# Minibinder design against hydrogenase expression/formation protein

The target is a hydrogenase expression/formation protein from Gammaproteobacteria.

Target sequence: MPSPLVERLIEELNYPHLSEENFESFIQKEEFSVLFLTEQPKQFPESNDVAVILPELIKAFPKLTPAVVSTDYERELRGRYNFRAYPALVFLKQGKYLGDITKVRNWDEYMSMISDLLSKEPTCDPGIGTPVVFNPGPASCGH

Starting binder sequence: SKEIMKKVVKLETEAELILFMMRTFYNSMMKSLLSEEEQKKIESLLEELRKIIETFFDILYKAIERSQ

Structure prediction before any mutation:
């Protein structure tokens, strides 16, 4: 179960809750998106810290559309985006990878890191073993 | 009730934001101005505050859960 602070994002702030069924359509539709991956907050209590600051990050960067990844789908995305720690924020431009921020950072770090990420050209997904890497498609690169 | 839970979650959100602001201000603005002894003391106080907030809200959530 999500913590009350993560649940607030979905229930009170109406952040999309992403699973296998809606993930691809969401990331293709949004110009910029940030995906929030929490793991289990009992095991990763810093996920609650990020849950609290994420709305403040969106106020600072209103181009971002936030979403919470369903815990059942997180392992798939960990492989796809190859991040090493939780909590994780994964940044995309029109479905393509910009970068990630893991763990809790200081506010000034978020400001500089996110500003840099939003100014970059997106790349292919960094992970290996995702089927989209082998075929033409939104996540496919170099073909 | 649903209303009580929403107020507790809002309060925890505000407490965690204050803690985050204290931590980020310390790390970004003040740390280099303090002795190592002062740094250790503030970092210890911030960790204790984090634990107090966690424990306080855990007690409240459990009480709400029991009343349902």
């Amino acid at each position: 179960m999500p913590s009350p602070l993560v649940e607030r994002l979905i229930e009170e702030l109406n952040y999309p809750h992403l699973s296998e069924e809606n993930f691809e359509s969401f990331i293709q539709k949004e110009e910029f998106s940030v995906l929030f991956l929490t793991e289990q907050p009992k095991q990763f209590p810093e996920s609650n810290d990020v849950a609290v600051i994420l709305p403040e990050l969106i106020k600072a960067f209103p181009k971002l559309t936030p979403a919470v990844v369903s815990t059942d789908y997180e392992r798939e995305l960990r492989g796809r985006y190859n991040f090493r720690a939780y909590p994780a924020l994964v940044f995309l431009k029109q479905g393509k990878y910009l970068g990630d921020i893991t763990k809790v950072r200081n506010w000034d770090e978020y400001m500089s890191m996110i500003s840099d990420l939003l100014s970059k050209e997106p790349t292919c997904d960094p992970g290996i073993g995702t089927p989209v890497v082998f075929n033409p498609g939104p996540a496919s690169c170099g073909h | 009730s649903k209303e009580i839970m929403k107020k507790v979650v809002k309060l925890e959100t505000e407490a965690e934001l204050i803690l985050f602001m204290m931590r980020t201000f310390y790390n970004s603005m003040m740390k280099s101005l303090l002795s190592e002894e002062e740094q250790k003391k503030i970092e210890s106080l911030l960790e204790e505050l984090r634990k107090i907030i966690e424990t306080f809200f855990d007690i409240l959530y459990k009480a709400i859960e029991r009343s349902q």

All structures and binding effects here are predicted from modelled interfaces, not measured.

## Variant 1

The prediction for the binder edits p.Lys6Ile + p.Phe20Gly is that binding deteriorates sharply. Originally, Lys6 forms a salt bridge with target Glu12, and Phe20 nestles among target Ile53, Val104, Trp107 and Tyr110. The variant cannot be placed reliably, plausibly because it gives up both a charge pair and a large hydrophobic contact. The starting design stays.

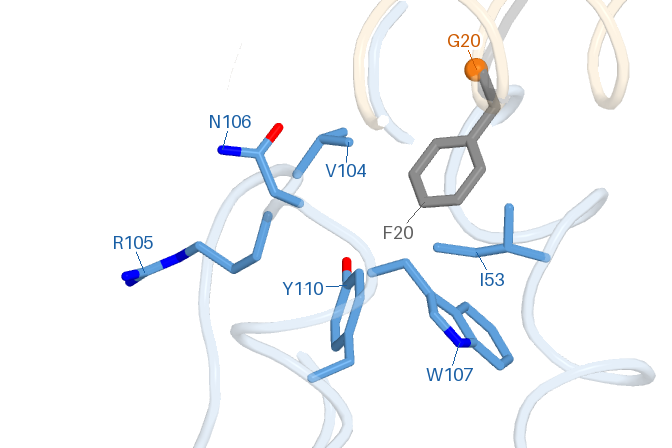
Binder edit p.Phe20Gly on the earlier pose, with the old side chain gray, the new residue orange and target residues, including Ile53, Trp107 and Tyr110, blue. Dashes in these pictures mark polar contacts in a single prediction; the description keeps to bonds found in a majority of the models.

## Variant 2

If p.Glu12Asp + p.Leu17Asp is made, the binder is expected to bind far worse. Binder Glu12 and Leu17 originally rest against target Leu5 and Val52, respectively. No dependable pose emerges, perhaps because a carboxylate is costly to bury against valine. Neither edit is kept.

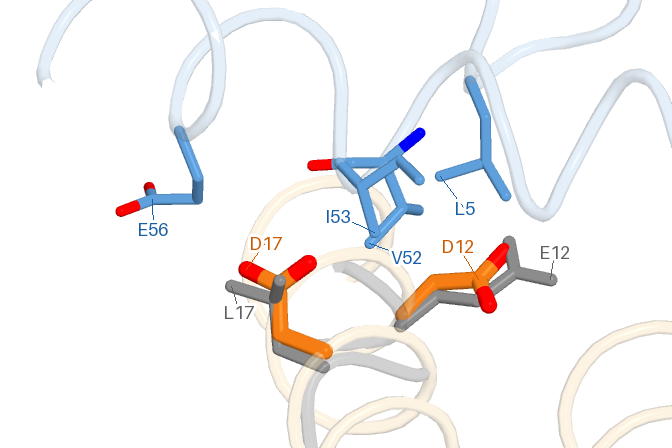
Edits p.Glu12Asp + p.Leu17Asp on the earlier pose, beside target Leu5, Val52, Ile53 and Glu56.

## Variant 3

The predicted affinity of p.Glu12Asp + p.Leu17Met, set against the starting design, comes out about even. Asp12 still meets target Leu5, and Met17 reaches target Ile53 as well as Val52, although binder Lys6 loses its salt bridge. Tolerance of Asp12 here suggests that Asp17 is the main problem in variant 2. The starting design remains.

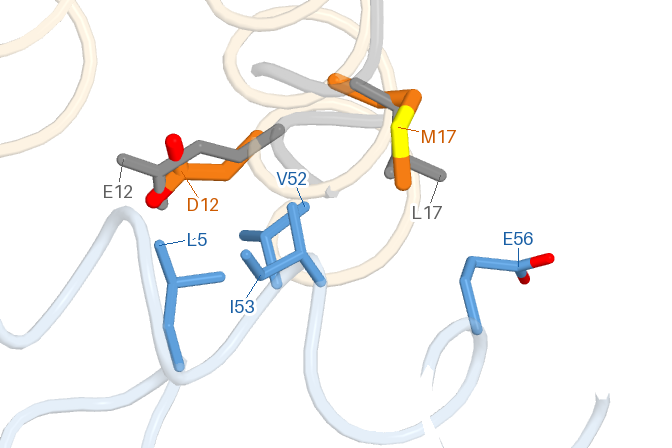
Edits p.Glu12Asp + p.Leu17Met with target Leu5, Val52, Ile53 and Glu56.

## Variant 4

Once p.Lys6Tyr + p.Thr13Ala is introduced, modelled binding becomes tighter. Tyr6 touches target Glu12 without the former salt bridge, and position 13 switches from target Val52 to Arg8. Binder Val9 gains contact with target Leu5, and binder Met21 with target Trp107. The smaller alanine may let the helix settle differently, but neither edit is tested alone. Both carry forward.

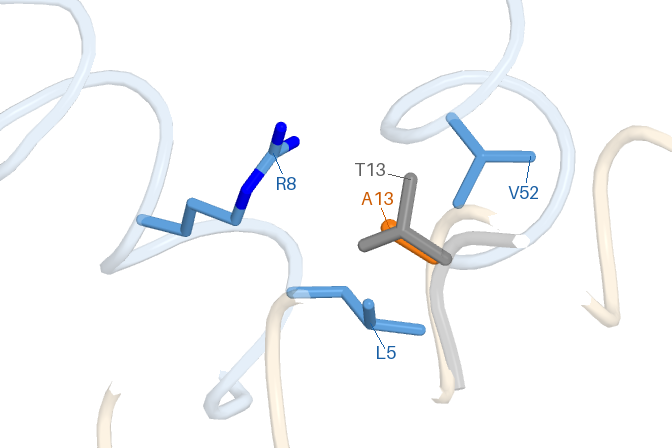
Edit p.Thr13Ala with target Leu5, Arg8 and Val52.

## Variant 5

With p.Met5Tyr + p.Lys10Glu introduced, computed affinity rises. Met5 has no stable partner, whereas Tyr5 hydrogen-bonds to target Glu7. Lys10 only grazes the like-charged target Arg8, whereas Glu10 forms a salt bridge with it. Both new polar pairings plausibly help, and this becomes the best design so far.

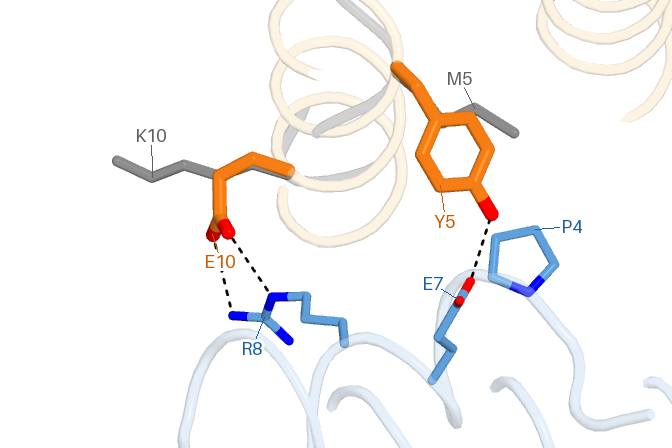
Edits p.Met5Tyr + p.Lys10Glu with target Pro4, Glu7 and Arg8.

## Variant 6

The pair p.Ser28Arg + p.Tyr61Val appears highly detrimental to predicted binding. Ser28's hydrogen bond to target Asp108 disappears, and the long Arg28 merely brushes target Asn106. Val61 loses the contact that the tyrosine ring makes with target Pro4. Either loss could matter, and both edits are dropped.

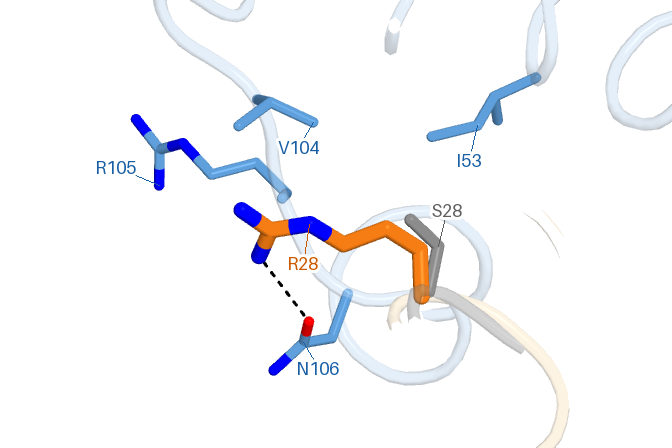
Edit p.Ser28Arg, with the old binder overlaid on the new pose, beside target Ile53, Val104, Arg105 and Asn106.

## Variant 7

The takeaway for p.Tyr6Lys + p.Thr24Ser is that predicted binding improves. Lys6 restores the salt bridge to target Glu12. Ser24, a methyl group smaller than threonine, stops packing against target Trp107 but keeps the hydrogen bond to its backbone, while binder Met21 regains contact with that tryptophan. The credit cannot be divided, and both edits are kept.

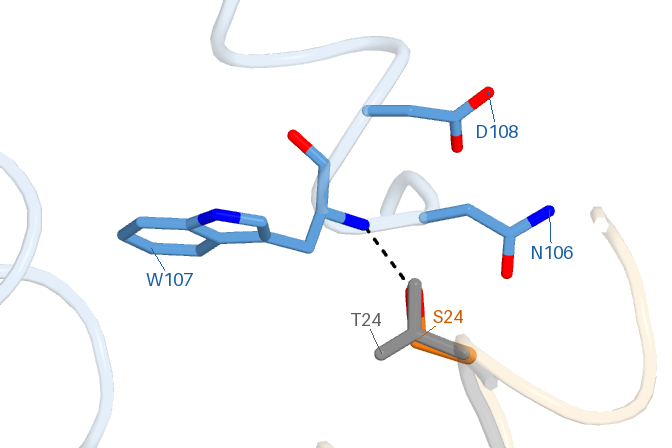
Edit p.Thr24Ser with target Asn106, Trp107 and Asp108.

## Variant 8

If p.Tyr5Phe + p.Ser24Tyr is made, the binder is predicted to bind much worse. Lacking a hydroxyl, Phe5 trades the hydrogen bond to target Glu7 for contact with Pro4. Tyr24 bonds to target Asp108 instead of the Trp107 backbone. Its bulk may explain why binder Phe20 loses target Val104 and Tyr110. The pair is discarded.

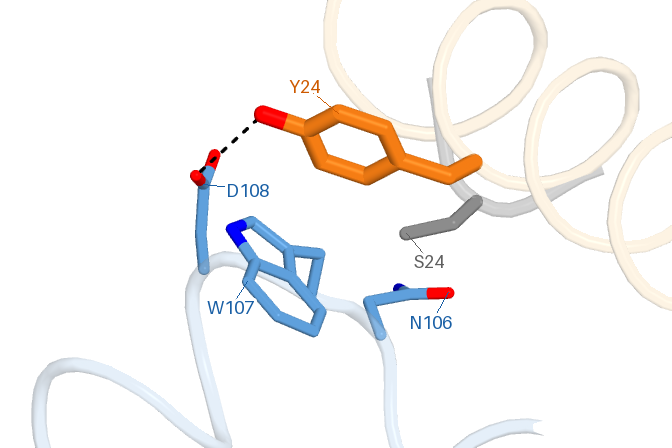
Edit p.Ser24Tyr with target Asn106, Trp107 and Asp108.

## Variant 9

The computed affinity of p.Glu16Tyr comes out ahead of the best design so far. Glu16 touches target Val52 but lies near the like-charged Asp49. Tyr16 spreads across target Leu5, Asn48, Asp49 and Val52. On the binder's second helix, Arg50 gains a salt bridge to target Asp49 and a hydrogen bond to the Pro45 backbone. Relieved repulsion and broader contact probably both contribute. The edit carries forward.

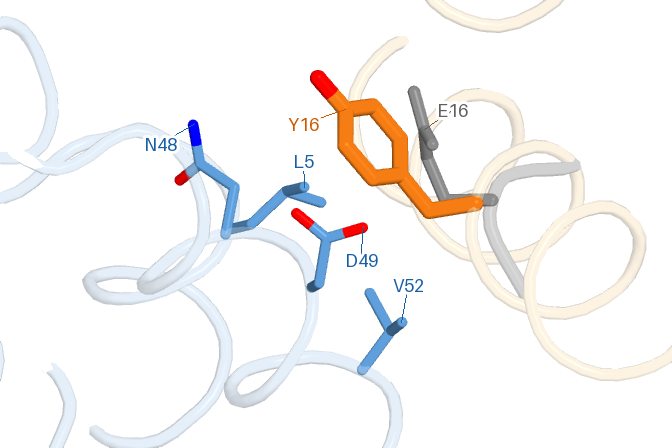
Edit p.Glu16Tyr with target Leu5, Asn48, Asp49 and Val52.

## Variant 10

Once p.Tyr5Met is introduced, the design is predicted to become a weaker binder. The hydrogen bond to target Glu7 vanishes, and methionine finds no lasting replacement. This lone reversion shows that Tyr5 contributes in its own right, probably through its hydroxyl, so it stays.

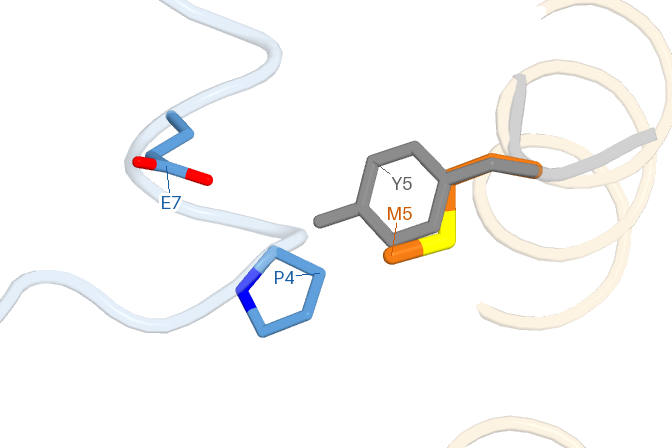
Edit p.Tyr5Met with target Pro4 and Glu7.

## Variant 11

With p.Arg50Leu in place, modelled affinity falls. Leucine's nonpolar side chain cannot reproduce arginine's bonds to target Asp49 and the Pro45 backbone. Binder Tyr16, Phe20 and Asn27 also lose some packing, suggesting that arginine helps seat the first helix. Arg50 is retained.

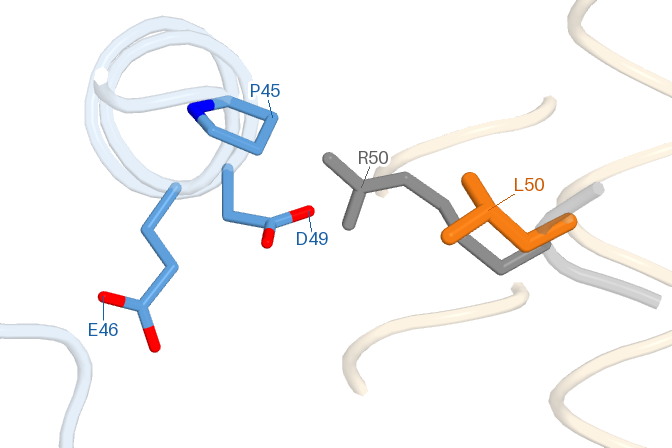
Edit p.Arg50Leu with target Pro45, Glu46 and Asp49.

## Variant 12

The combination p.Glu12Lys + p.Tyr61Asp appears detrimental to computed binding. Lys12 preserves the contact with target Leu5, but Asp61 no longer reaches target Pro4, and binder Tyr16 loses target Leu5 and Asn48. As in variant 6, removing a ring from against proline may hurt, though neither variant isolates this. Neither edit is adopted.

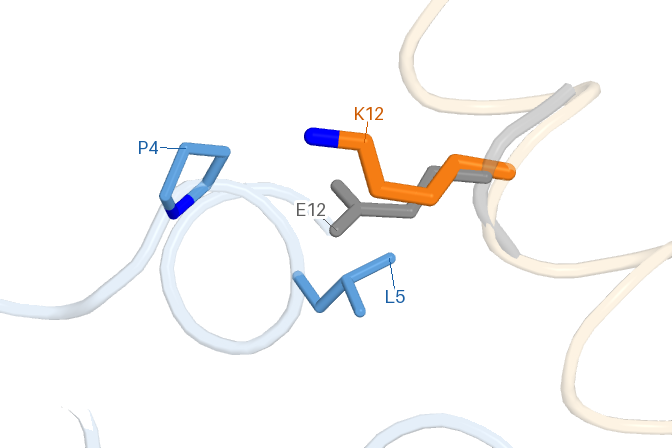
Edit p.Glu12Lys with target Pro4 and Leu5.

## Variant 13

For p.Lys6Arg + p.Phe20Trp, the prediction is that binding holds roughly steady. Arg6 maintains the salt bridge to target Glu12. Trp20 still lies against target Ile53, Trp107 and Tyr110, exchanging contact with Asn106 for a hydrogen bond to the Arg105 backbone. Conserving charge and aromatic character seems sufficient. The best design so far is unchanged.

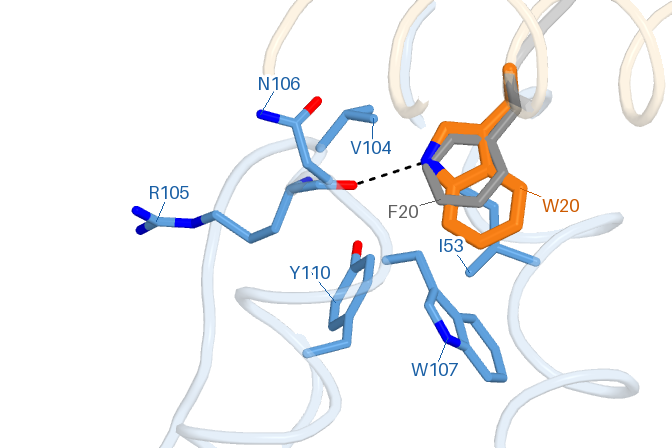
Edit p.Phe20Trp with target Ile53, Arg105, Trp107 and Tyr110.

## Variant 14

If p.Glu12Tyr + p.Asn27Val is made, binding is expected to worsen. Tyr12 still touches target Leu5, and Val27 meets target Asn106 without asparagine's hydrogen bond. Binder Arg50 also loses its bonds to target Pro45 and Asp49. These polar losses probably outweigh new packing by binder Leu17 and Met21, and the pair is dropped.

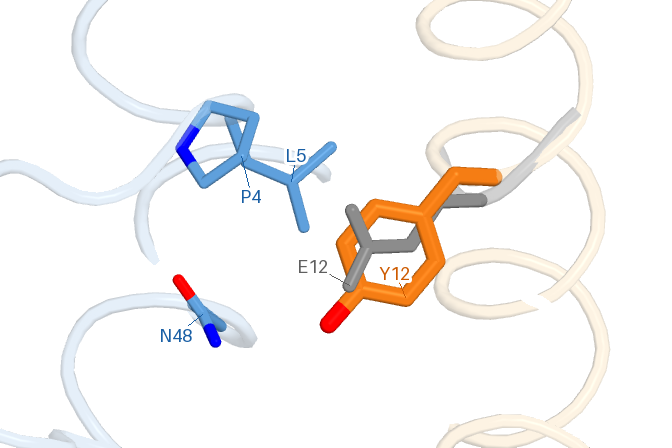
Edit p.Glu12Tyr with target Pro4, Leu5 and Asn48.

## Variant 15

The modelled affinity of p.Glu12Arg + p.Arg50Lys comes out behind the best design so far. Arg12 keeps the contact with target Leu5, but Lys50 holds neither target Asp49 nor Pro45. Position 50 may need arginine's reach and forked hydrogen-bonding group, although the charge reversal at position 12 could also contribute. Both edits are set aside.

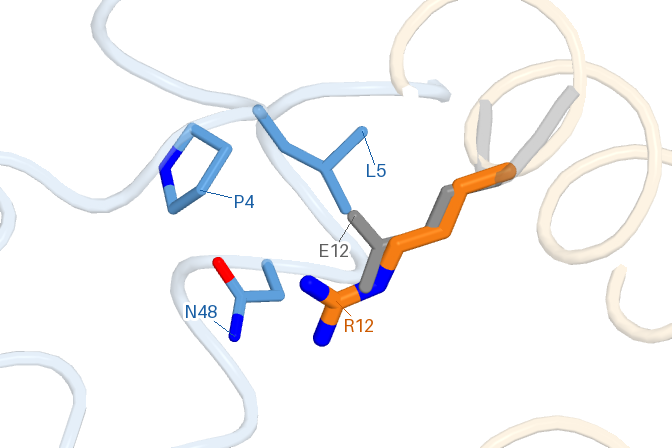
Edit p.Glu12Arg with target Pro4, Leu5 and Asn48.

## Variant 16

The pair p.Leu17Phe + p.Glu54Gln appears harmful to predicted binding. Leu17 by now touches target Glu56, and Phe17 adds target Ile53 and Trp107. Gln54 gives up a marginal contact with target Pro45. Binder Tyr16 loses target Asn48 and Asp49, and binder Glu10 stops packing against target Arg8, so the larger ring may gain contacts at its neighbours' expense. Neither edit is kept.

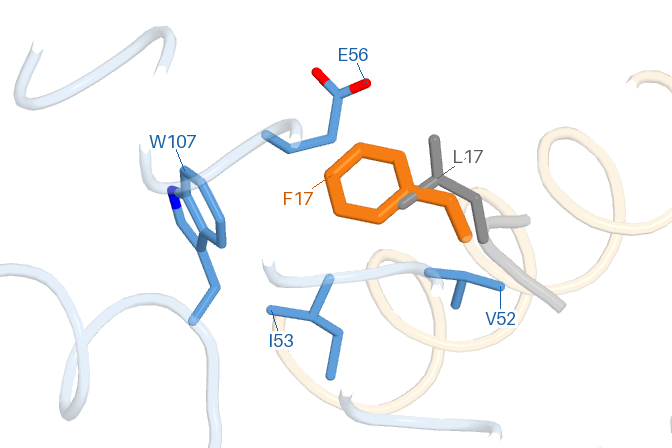
Edit p.Leu17Phe with target Val52, Ile53, Glu56 and Trp107.

## Final design

The overall best is variant 9, predicted to bind far better than the start. Its net edits are p.Met5Tyr + p.Lys10Glu + p.Thr13Ala + p.Glu16Tyr + p.Thr24Ser.

Final binder sequence: SKEIYKKVVELEAEAYLILFMMRSFYNSMMKSLLSEEEQKKIESLLEELRKIIETFFDILYKAIERSQ

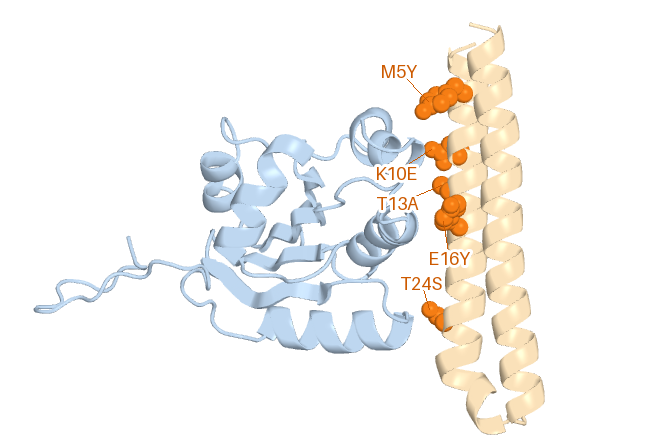
The final complex, with the target pale blue, the binder pale orange and side chains that differ from the start as orange spheres.

## What this target wants

The binder's first helix carries most of the interface. Facing the target's N-terminal helix, the predictions favor complementary polar groups: Tyr5 for target Glu7, lysine or arginine at position 6 for target Glu12, and Glu10 for target Arg8, which the small binder Ala13 also touches.

Centrally, they favor aromatic rings: Tyr16 across target Leu5, Asn48, Asp49 and Val52, and phenylalanine or tryptophan at position 20 against target Ile53, Trp107 and Tyr110. Leucine or methionine suits binder position 17. Farther along, compact polar residues fit, with Ser24 bonding to the target's Trp107 backbone and Asn27 to target Asn106. From the second helix, Arg50 engages target Asp49 and Pro45, while Tyr61 covers target Pro4.

Single edits argue against glutamate at binder position 16, methionine at 5 and leucine at 50. With less certainty, because the edits come in pairs, the predictions also disfavor aspartate or phenylalanine at 17, bulky residues at 24 or 28, valine at 27, lysine at 50 and loss of the rings at 20 or 61.